# Shaping a minibinder against a TetR/AcrR family protein

The starting design is an 87-residue minibinder that meets its target with three helices and a connecting loop. The target is a TetR/AcrR family transcriptional regulator C-terminal domain-containing protein from Catenulispora pinisilvae.

Starting binder: SLSKEVLRQFIGLAGKVVLKLKPPSKENAIRLMEIVIEEFFPEELQPGLYEVLPDVVDEVMEASKKYDFKDKAQFKAATEEVLDILT

Target: MLDRTLGPVAKAEDLEAGFTAFGREFASEIARSAERAAVMRLMIAEGSHFPALLPTSSADRPTQRGLAARLAALDERGLLDVPDPDEAAEFLGLLVTGRVNNRSWYGAVHLDDAEIDRLVAGGVRIFLRAYARPAE

Structure prediction before any mutation:
């Protein structure tokens, strides 16, 4: 997913398309997988009872670590301004999936593709306004 | 290796998974637990959790025949019985 969507980003003009493609794939995994949606709802309901199994920060979660590494690479290439890649990865995940999760009740209610696309596009715009390096 | 407390909590979570499945099967419980491990648990725990997962599911499913997992006291007793078997 990350290589397929954010790997092609080479220039500042690629950022919106790359992050929109990432956002659509990332949001669609929860919205389209009944199993992953059921797991999400289970962990919301039960996870607090099993704290020894949970990471103490978002940086310890596998999906967040991979995203943080990609954002750090884009920062190193001068495309983003990311002083804290772990924080930025958390914000991107929230901005891309947060409204989809809330609007769908974490997969219990279907959202059509057009609404998912609209929510993702809004999240990506906010993210890039905060993290895209200004053009010279 | 996994600590006893991590294993205890993993057994408890497996018990909640089995309780939610209708009907429960080993294959479905393992599949859901694999998604949970992949999505939510620290990478350093994952190899040990994957290693014990089939045995945990087996023992939790056997315990579900003896204990009512909806009863908090019985759920706790079932968890400790499975922990004793696996340690």
């Amino acid at each position: 997913m990350l290589d397929r969507t954010l790997g092609p980003v080479a220039k500042a003009e690629d950022l919106e398309a790359g992050f929109t493609a990432f956002g659509r794939e990332f949001a669609s995994e929860i919205a389209r997988s009944a199993e992953r949606a059921a797991v999400m709802r289970l962990m919301i309901a039960e996870g607090s009872h099993f704290p020894a199994l949970l990471p103490t920060s978002s940086a310890d979660r596998p999906t967040q670590r991979g995203l943080a590494a990609r954002l750090a690479a884009l920062d190193e290439r001068g495309l983003l301004d990311v002083p804290d890649p772990d924080e930025a990865a958390e914000f991107l995940g929230l901005l891309v999936t947060g409204r989809v999760n809330n609007r769908s009740w974490y997969g219990a209610v279907h959202l059509d593709d057009a609404e998912i696309d609209r929510l993702v596009a809004g999240g990506v715009r906010i993210f890039l306004r905060a993290y895209a390096r200004p053009a010279e | 290796s996994l600590s006893k407390e991590v294993l205890r909590q993993f057994i408890g979570l497996a018990g909640k998974v089995v309780l939610k499945l209708k009907p429960p099967s080993k294959e479905n419980a393992i599949r859901l637990m694999e998604i949970v491990i992949e999505e939510f648990f620290p990478e350093e725990l994952q190899p040990g959790l994957y290693e014990v997962l089939p045995d945990v599911v087996d023992e939790v499913m056997e315990a579900s025949k003896k204990y009512d997992f909806k009863d908090k006291a019985q759920f706790k007793a079932a968890t400790e019985e499975v922990l004793d078997i696996l340690t």

Binder helix 1 lies against the target's M43, F50 and L53. Helix 2 covers the target's V39 and forms salt bridges with its E35 and R36. The loop and the start of helix 3 reach the target's L53, L54, P55, P62 and R65.

Every structure here, and every gain, loss or tie, is computed rather than measured. Each step makes one or more swaps in the parent, meaning the best design so far.

## Helix 1 and the loop

Step 1. With the parent as baseline, L13F leaves predicted affinity about level. The binder's leucine touches the target's M43, F50 and L53, while phenylalanine trades L53 for L42. One hydrophobic arrangement seems to substitute for another, and the parent stays.

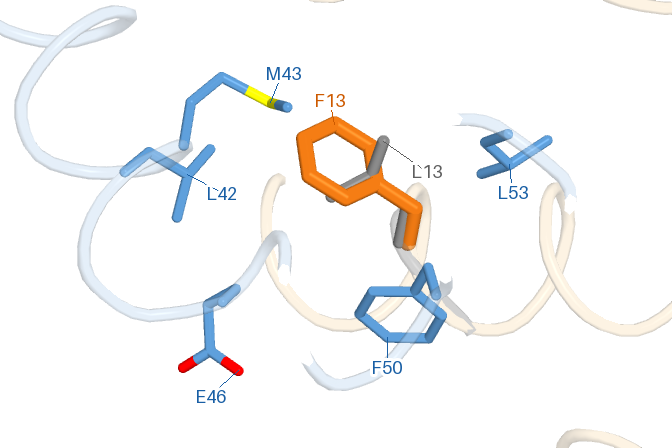
L13F near the target's L42, M43, F50 and L53, with the old side chain gray, the new one orange and target residues blue. In every panel, a dashed line is a polar contact in that particular model; the text goes by what most predictions agree on, which may be fewer bonds.

Step 2. For P42L, the predicted verdict is an equivalent binder. Leucine keeps proline's contacts with the target's L54 and P55 and adds packing and a backbone hydrogen bond with L53, a bond proline cannot donate. These additions bring no clear gain, so proline remains.

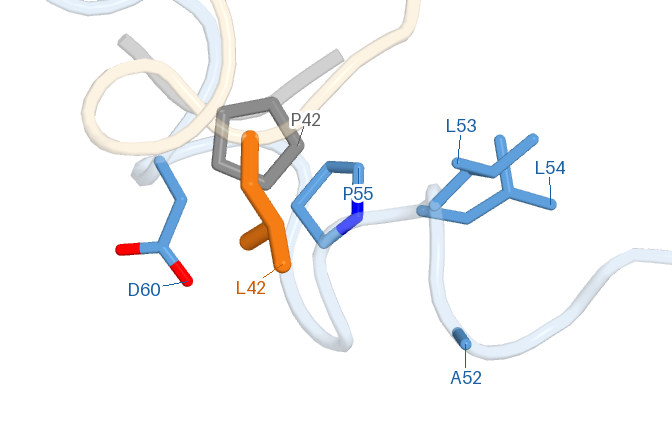
P42L beside the target's L53, L54 and P55.

Step 3. Carrying Q9M, V36A and F41Y, the binder is expected to attach less firmly. Methionine loses glutamine's hydrogen bond to the backbone of the target's A52. Alanine gives up the target's M43 and only grazes V39, and tyrosine keeps L53 but loses L54. Any of these could contribute, and the set is dropped.

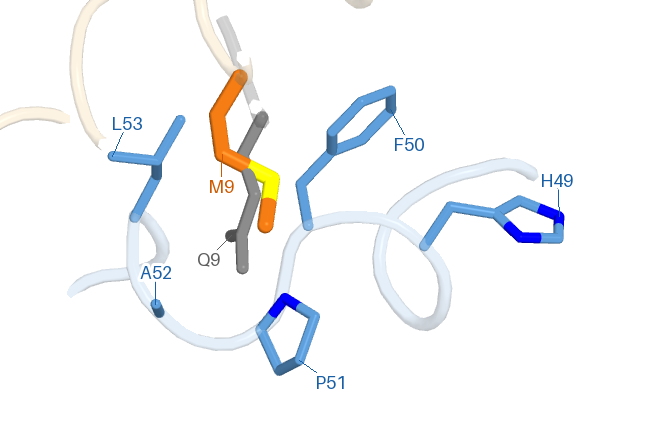
Q9M beside the target's F50, A52 and L53.

## Helices 1 and 2

Step 4. With K16Y and E39D, predicted affinity rises above the parent's. Tyrosine keeps lysine's contacts with the target's E46 and F50 and adds H49, while aspartate preserves the salt bridge to R36 with a shorter side chain. A ring among aromatic neighbors is a plausible benefit, but the swaps are not separated. Both carry forward.

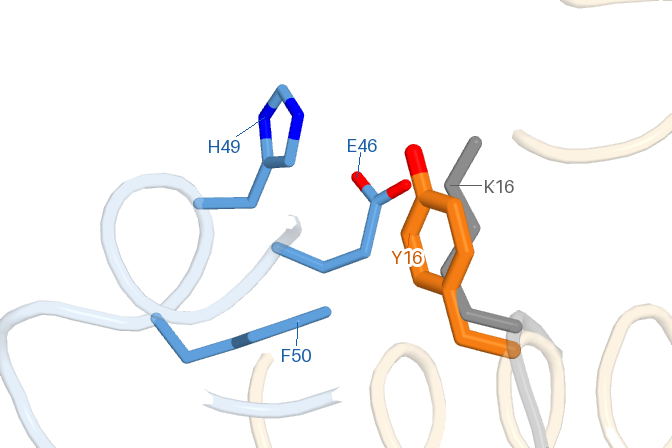
K16Y with the target's E46, H49 and F50.

Step 5. Together, Q9Y, L13Y and L45T render the binder far less sticky in the prediction. All three original residues touch the target's L53, so the swaps may disturb one patch from several sides. The variant cannot be placed reliably on the target, which leaves no new contacts to interpret. The parent stays.

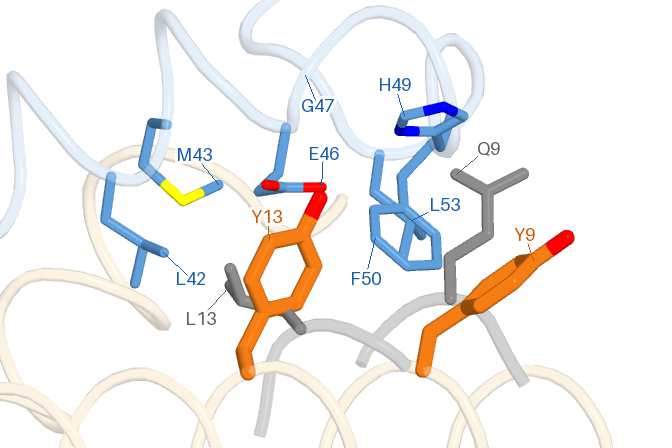
Q9Y and L13Y near the target's M43, F50 and L53.

Step 6. With L13Y, L21A and L49I, the modelled binder performs like the parent. Tyrosine holds the target's M43 and F50 but loses L53, alanine lets go of L42, and position 49 still only brushes L53. Tyrosine can thus be accommodated at 13, suggesting that it does not explain step 5 alone. None of these swaps is kept.

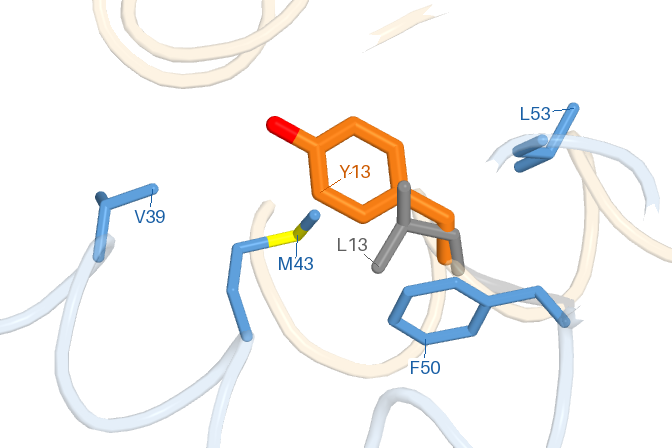
L13Y near the target's M43, F50 and L53.

## The loop and the start of helix 3

Step 7. Relative to the parent, F41L raises predicted affinity. Phenylalanine touches the target's L53 and L54, whereas leucine touches only L53, which the binder's P42 now also reaches. The smaller side chain may let the loop settle better, though the contacts do not explain the gain. L41 carries forward.

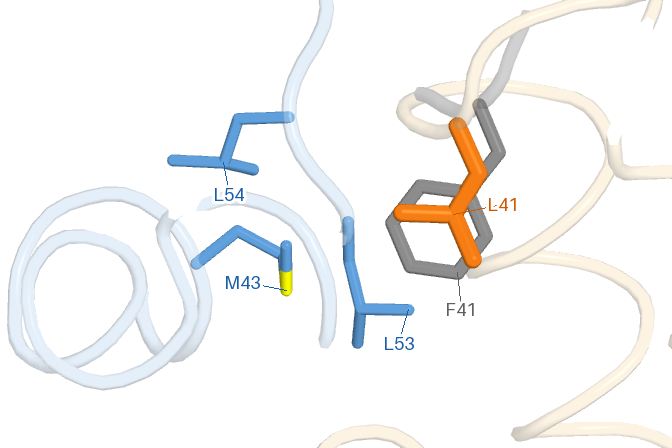
F41L with the target's M43, L53 and L54.

Step 8. The computed verdict on E43I is an improved binder. Glutamate touches the target's P62 and forms a salt bridge with R65. Isoleucine gives up that bridge, packs along D60, R61, P62 and R65, and makes a backbone hydrogen bond with D60. Close packing apparently outweighs the ion pair, even with the binder's E44 now near the like-charged D60. I43 joins the parent.

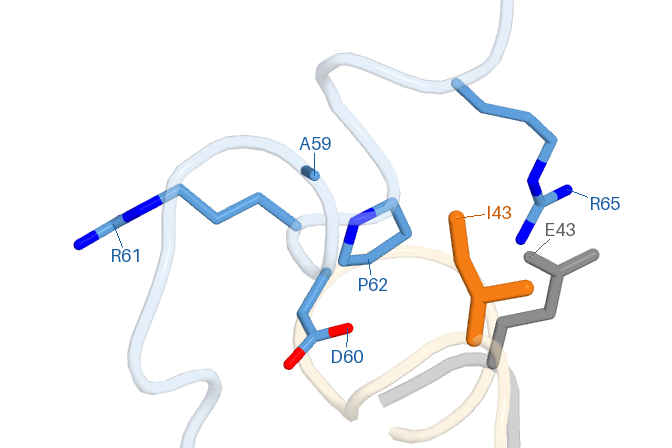
E43I against the target's D60, R61, P62 and R65.

## Around the target's F50 and L53

Step 9. Carrying G12N and L13W, the binder is predicted to attach much less firmly. Asparagine packs against the target's F50, which glycine only skims, and tryptophan adds L42 and E46 to leucine's contacts. Elsewhere, the binder's F10, V17 and V36 lose packing. The added bulk may push the helices out of position, though neither swap is isolated. Both are dropped.

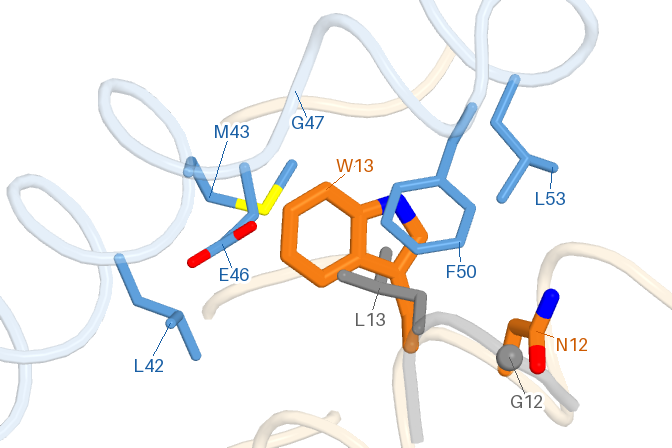
G12N and L13W near the target's L42, M43, E46, F50 and L53.

Step 10. The F10Y variant's predicted affinity sinks below the parent's. Both rings touch the target's L53, but with tyrosine the binder's V17 and L21 lose the target's L42, and its N28 loses a hydrogen bond to E35. The hydroxyl may suit this nonpolar spot poorly and shift the binder. F10 stays.

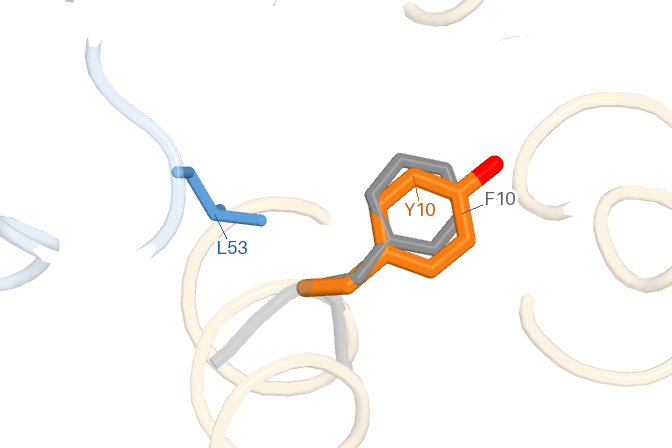
F10Y beside the target's L53.

Step 11. In the model, P42S leaves the binder about as sticky as before. Serine exchanges proline's packing on the target's L53, L54 and P55 for hydrogen bonds with the L53 backbone and D60. Polar bonds seem to offset the lost packing, and the parent is unchanged.

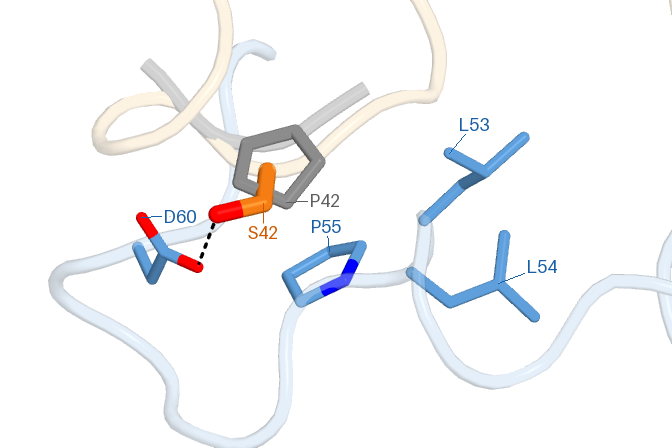
P42S among the target's L53, L54, P55 and D60.

## Helix 2 and its neighbors

Step 12. With Q9F, Y16K and F40M, the modelled binder badly underperforms the parent. The swaps remove the glutamine bonded to the target's A52, the ring against H49, and the ring covering V39, M40 and M43. No trustworthy bound arrangement emerges, so the damage cannot be apportioned. The set is dropped.

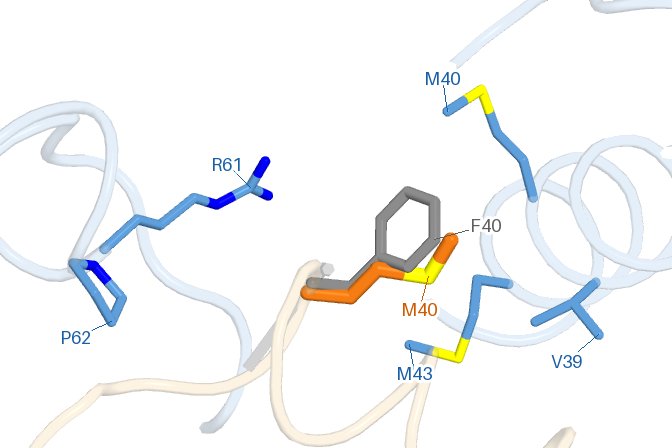
F40M near the target's V39, M40 and M43.

Step 13. Against the parent, L32A, E38A and Q46M keep predicted affinity near baseline. A32 barely reaches the target's E35 and V39, A38 loses the salt bridge to R36, and M46 packs against P62, which glutamine only brushes. These changes may be minor or may cancel. The parent stays.

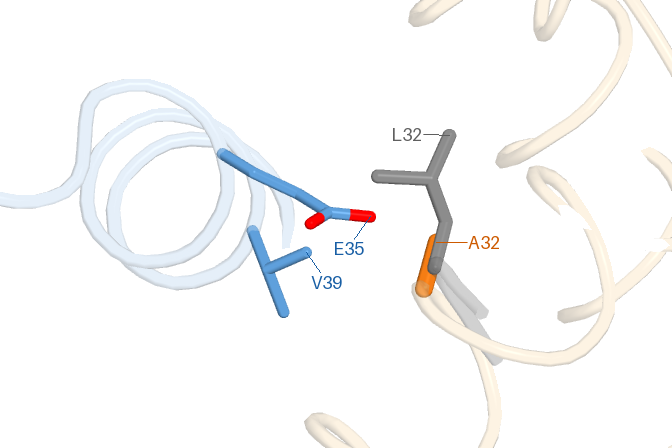
L32A beside the target's E35 and V39.

Step 14. For L32F, V36A and P42S, the predicted verdict is an improved binder. Phenylalanine adds the target's A38 to leucine's E35 and V39, alanine draws back from V39, and serine again bonds with L53 and D60. The binder's D39 and F40 also gain packing against the target's R36. Since P42S alone is neutral, the helix 2 swaps probably matter, perhaps with the small residue making room for the large one. All three carry forward.

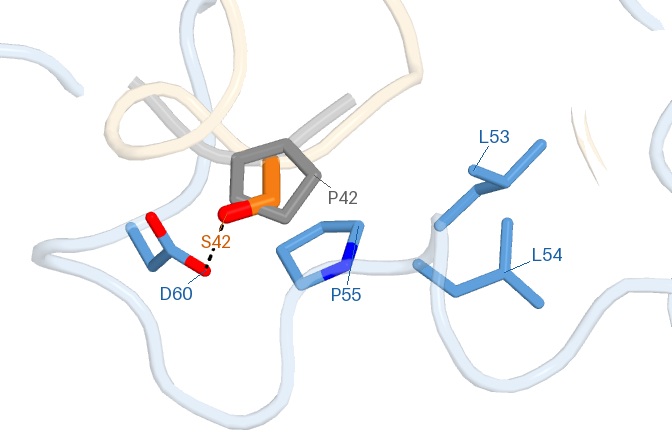
P42S with the target's L53, L54, P55 and D60.

Step 15. Carrying F10I and L41I, the binder is expected to attach about as firmly. I10 keeps only slight contact with the target's L53, while I41 holds L53 but loses M43. New hydrogen bonds from the binder's S42 to the target backbone may compensate. Neither swap is kept.

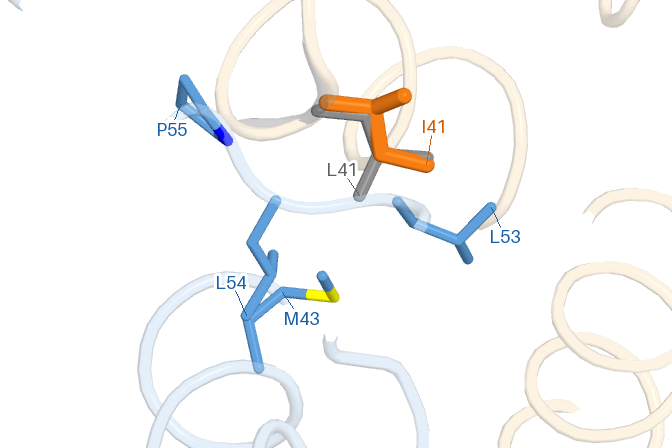
L41I near the target's M43, L53 and L54.

Step 16. With F32P, predicted affinity falls below the parent's. The ring's contacts with the target's E35, A38 and V39 shrink to a light touch on V39. Because alanine is tolerated here in step 13, proline's tendency to distort a helix may matter alongside the lost packing. F32 stays.

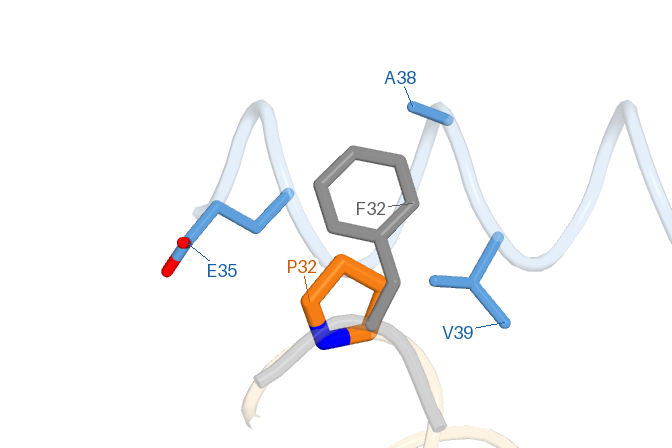
F32P beside the target's E35, A38 and V39.

## The charged edges of the site

Step 17. D39Y renders the modelled binder neither clearly more nor less sticky. Tyrosine retains packing against the target's R36 and T63 but gives up aspartate's salt bridges with R32 and R36. The charge appears replaceable, perhaps because a ring can lie along arginine. D39 remains.

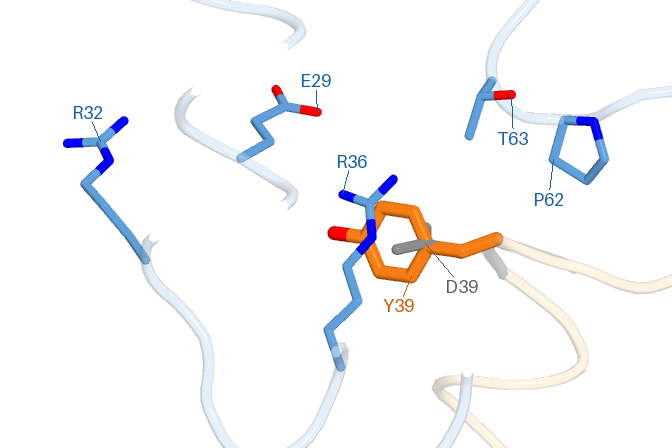
D39Y among the target's R32, R36 and T63.

Step 18. With L13Q and F32D, the binder is predicted to perform far worse than the parent. Glutamine still touches the target's M43, F50 and L53, but brings a polar amide to these nonpolar neighbors. Aspartate keeps V39, loses A38 and sets a negative charge beside E35. Either mismatch could be costly, and both swaps are dropped.

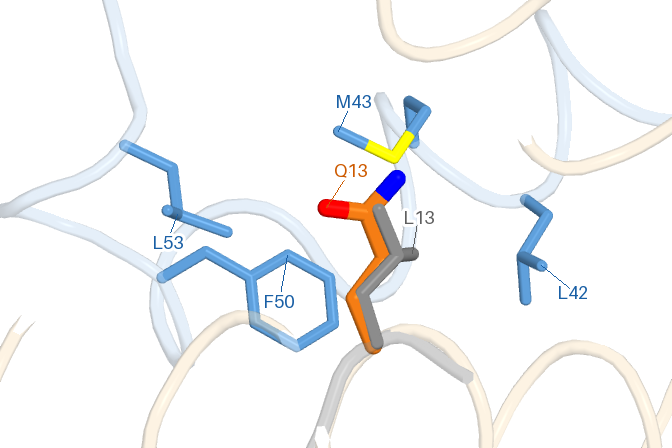
L13Q among the target's L42, M43, F50 and L53.

Step 19. Compared with the parent, Q46R holds predicted affinity about level. Glutamine only grazes the target's P62 and R65, and arginine brings a like charge near R65. This peripheral position probably leaves room to soften the repulsion. The parent stays.

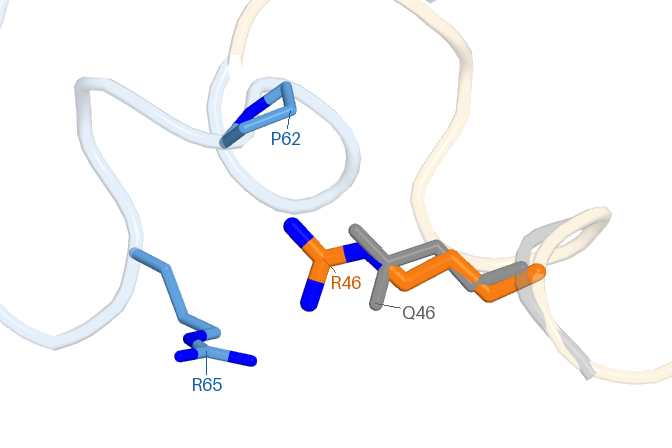
Q46R near the target's P62 and R65.

## The whole interface

The best design is the one from step 14, carrying K16Y, L32F, V36A, E39D, F41L, P42S and E43I. It is predicted to bind far better than the start, with a confidently modelled interface.

Final binder: SLSKEVLRQFIGLAGYVVLKLKPPSKENAIRFMEIAIEDFLSIELQPGLYEVLPDVVDEVMEASKKYDFKDKAQFKAATEEVLDILT

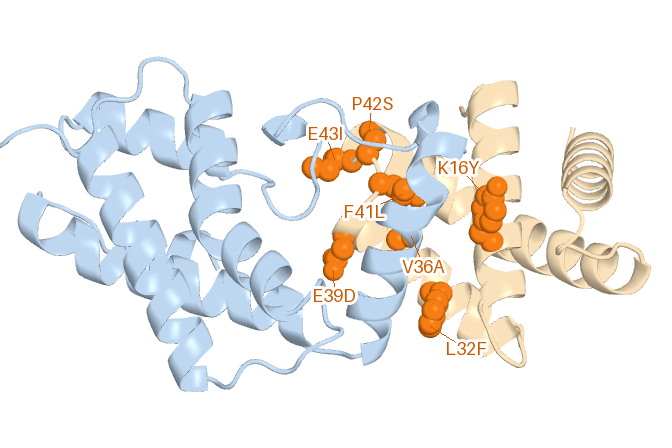
The final complex, with the target pale blue, the binder pale orange and side chains that differ from the start as orange spheres.

The predictions favor nonpolar cover for the target's V39, M43, F50 and L53. The binder supplies it through F10, L13, F32, I35, F40 and L41, with Y16 against the target's E46 and H49. Leucine is preferred to phenylalanine at 41, and isoleucine to glutamate at 43, where it lies along the target's D60 to R65. The support for Y16, F32 and A36 comes from combined swaps.

Among polar contacts, the predictions favor keeping the binder's Q9 bonded to the target's A52 backbone. Every variant replacing it fares worse, though each has other swaps too. The binder's R31 and D39 complement the target's E35 and R36, but position 39 also accepts tyrosine, and positions 42 and 46 tolerate varied side chains.

The predictions argue against tyrosine at binder position 10 and proline at 32. They also disfavor tryptophan at 13 paired with asparagine at 12, and glutamine at 13 paired with aspartate at 32. Overall, they favor well-fitted hydrophobic side chains over extra bulk or a longer list of contacts.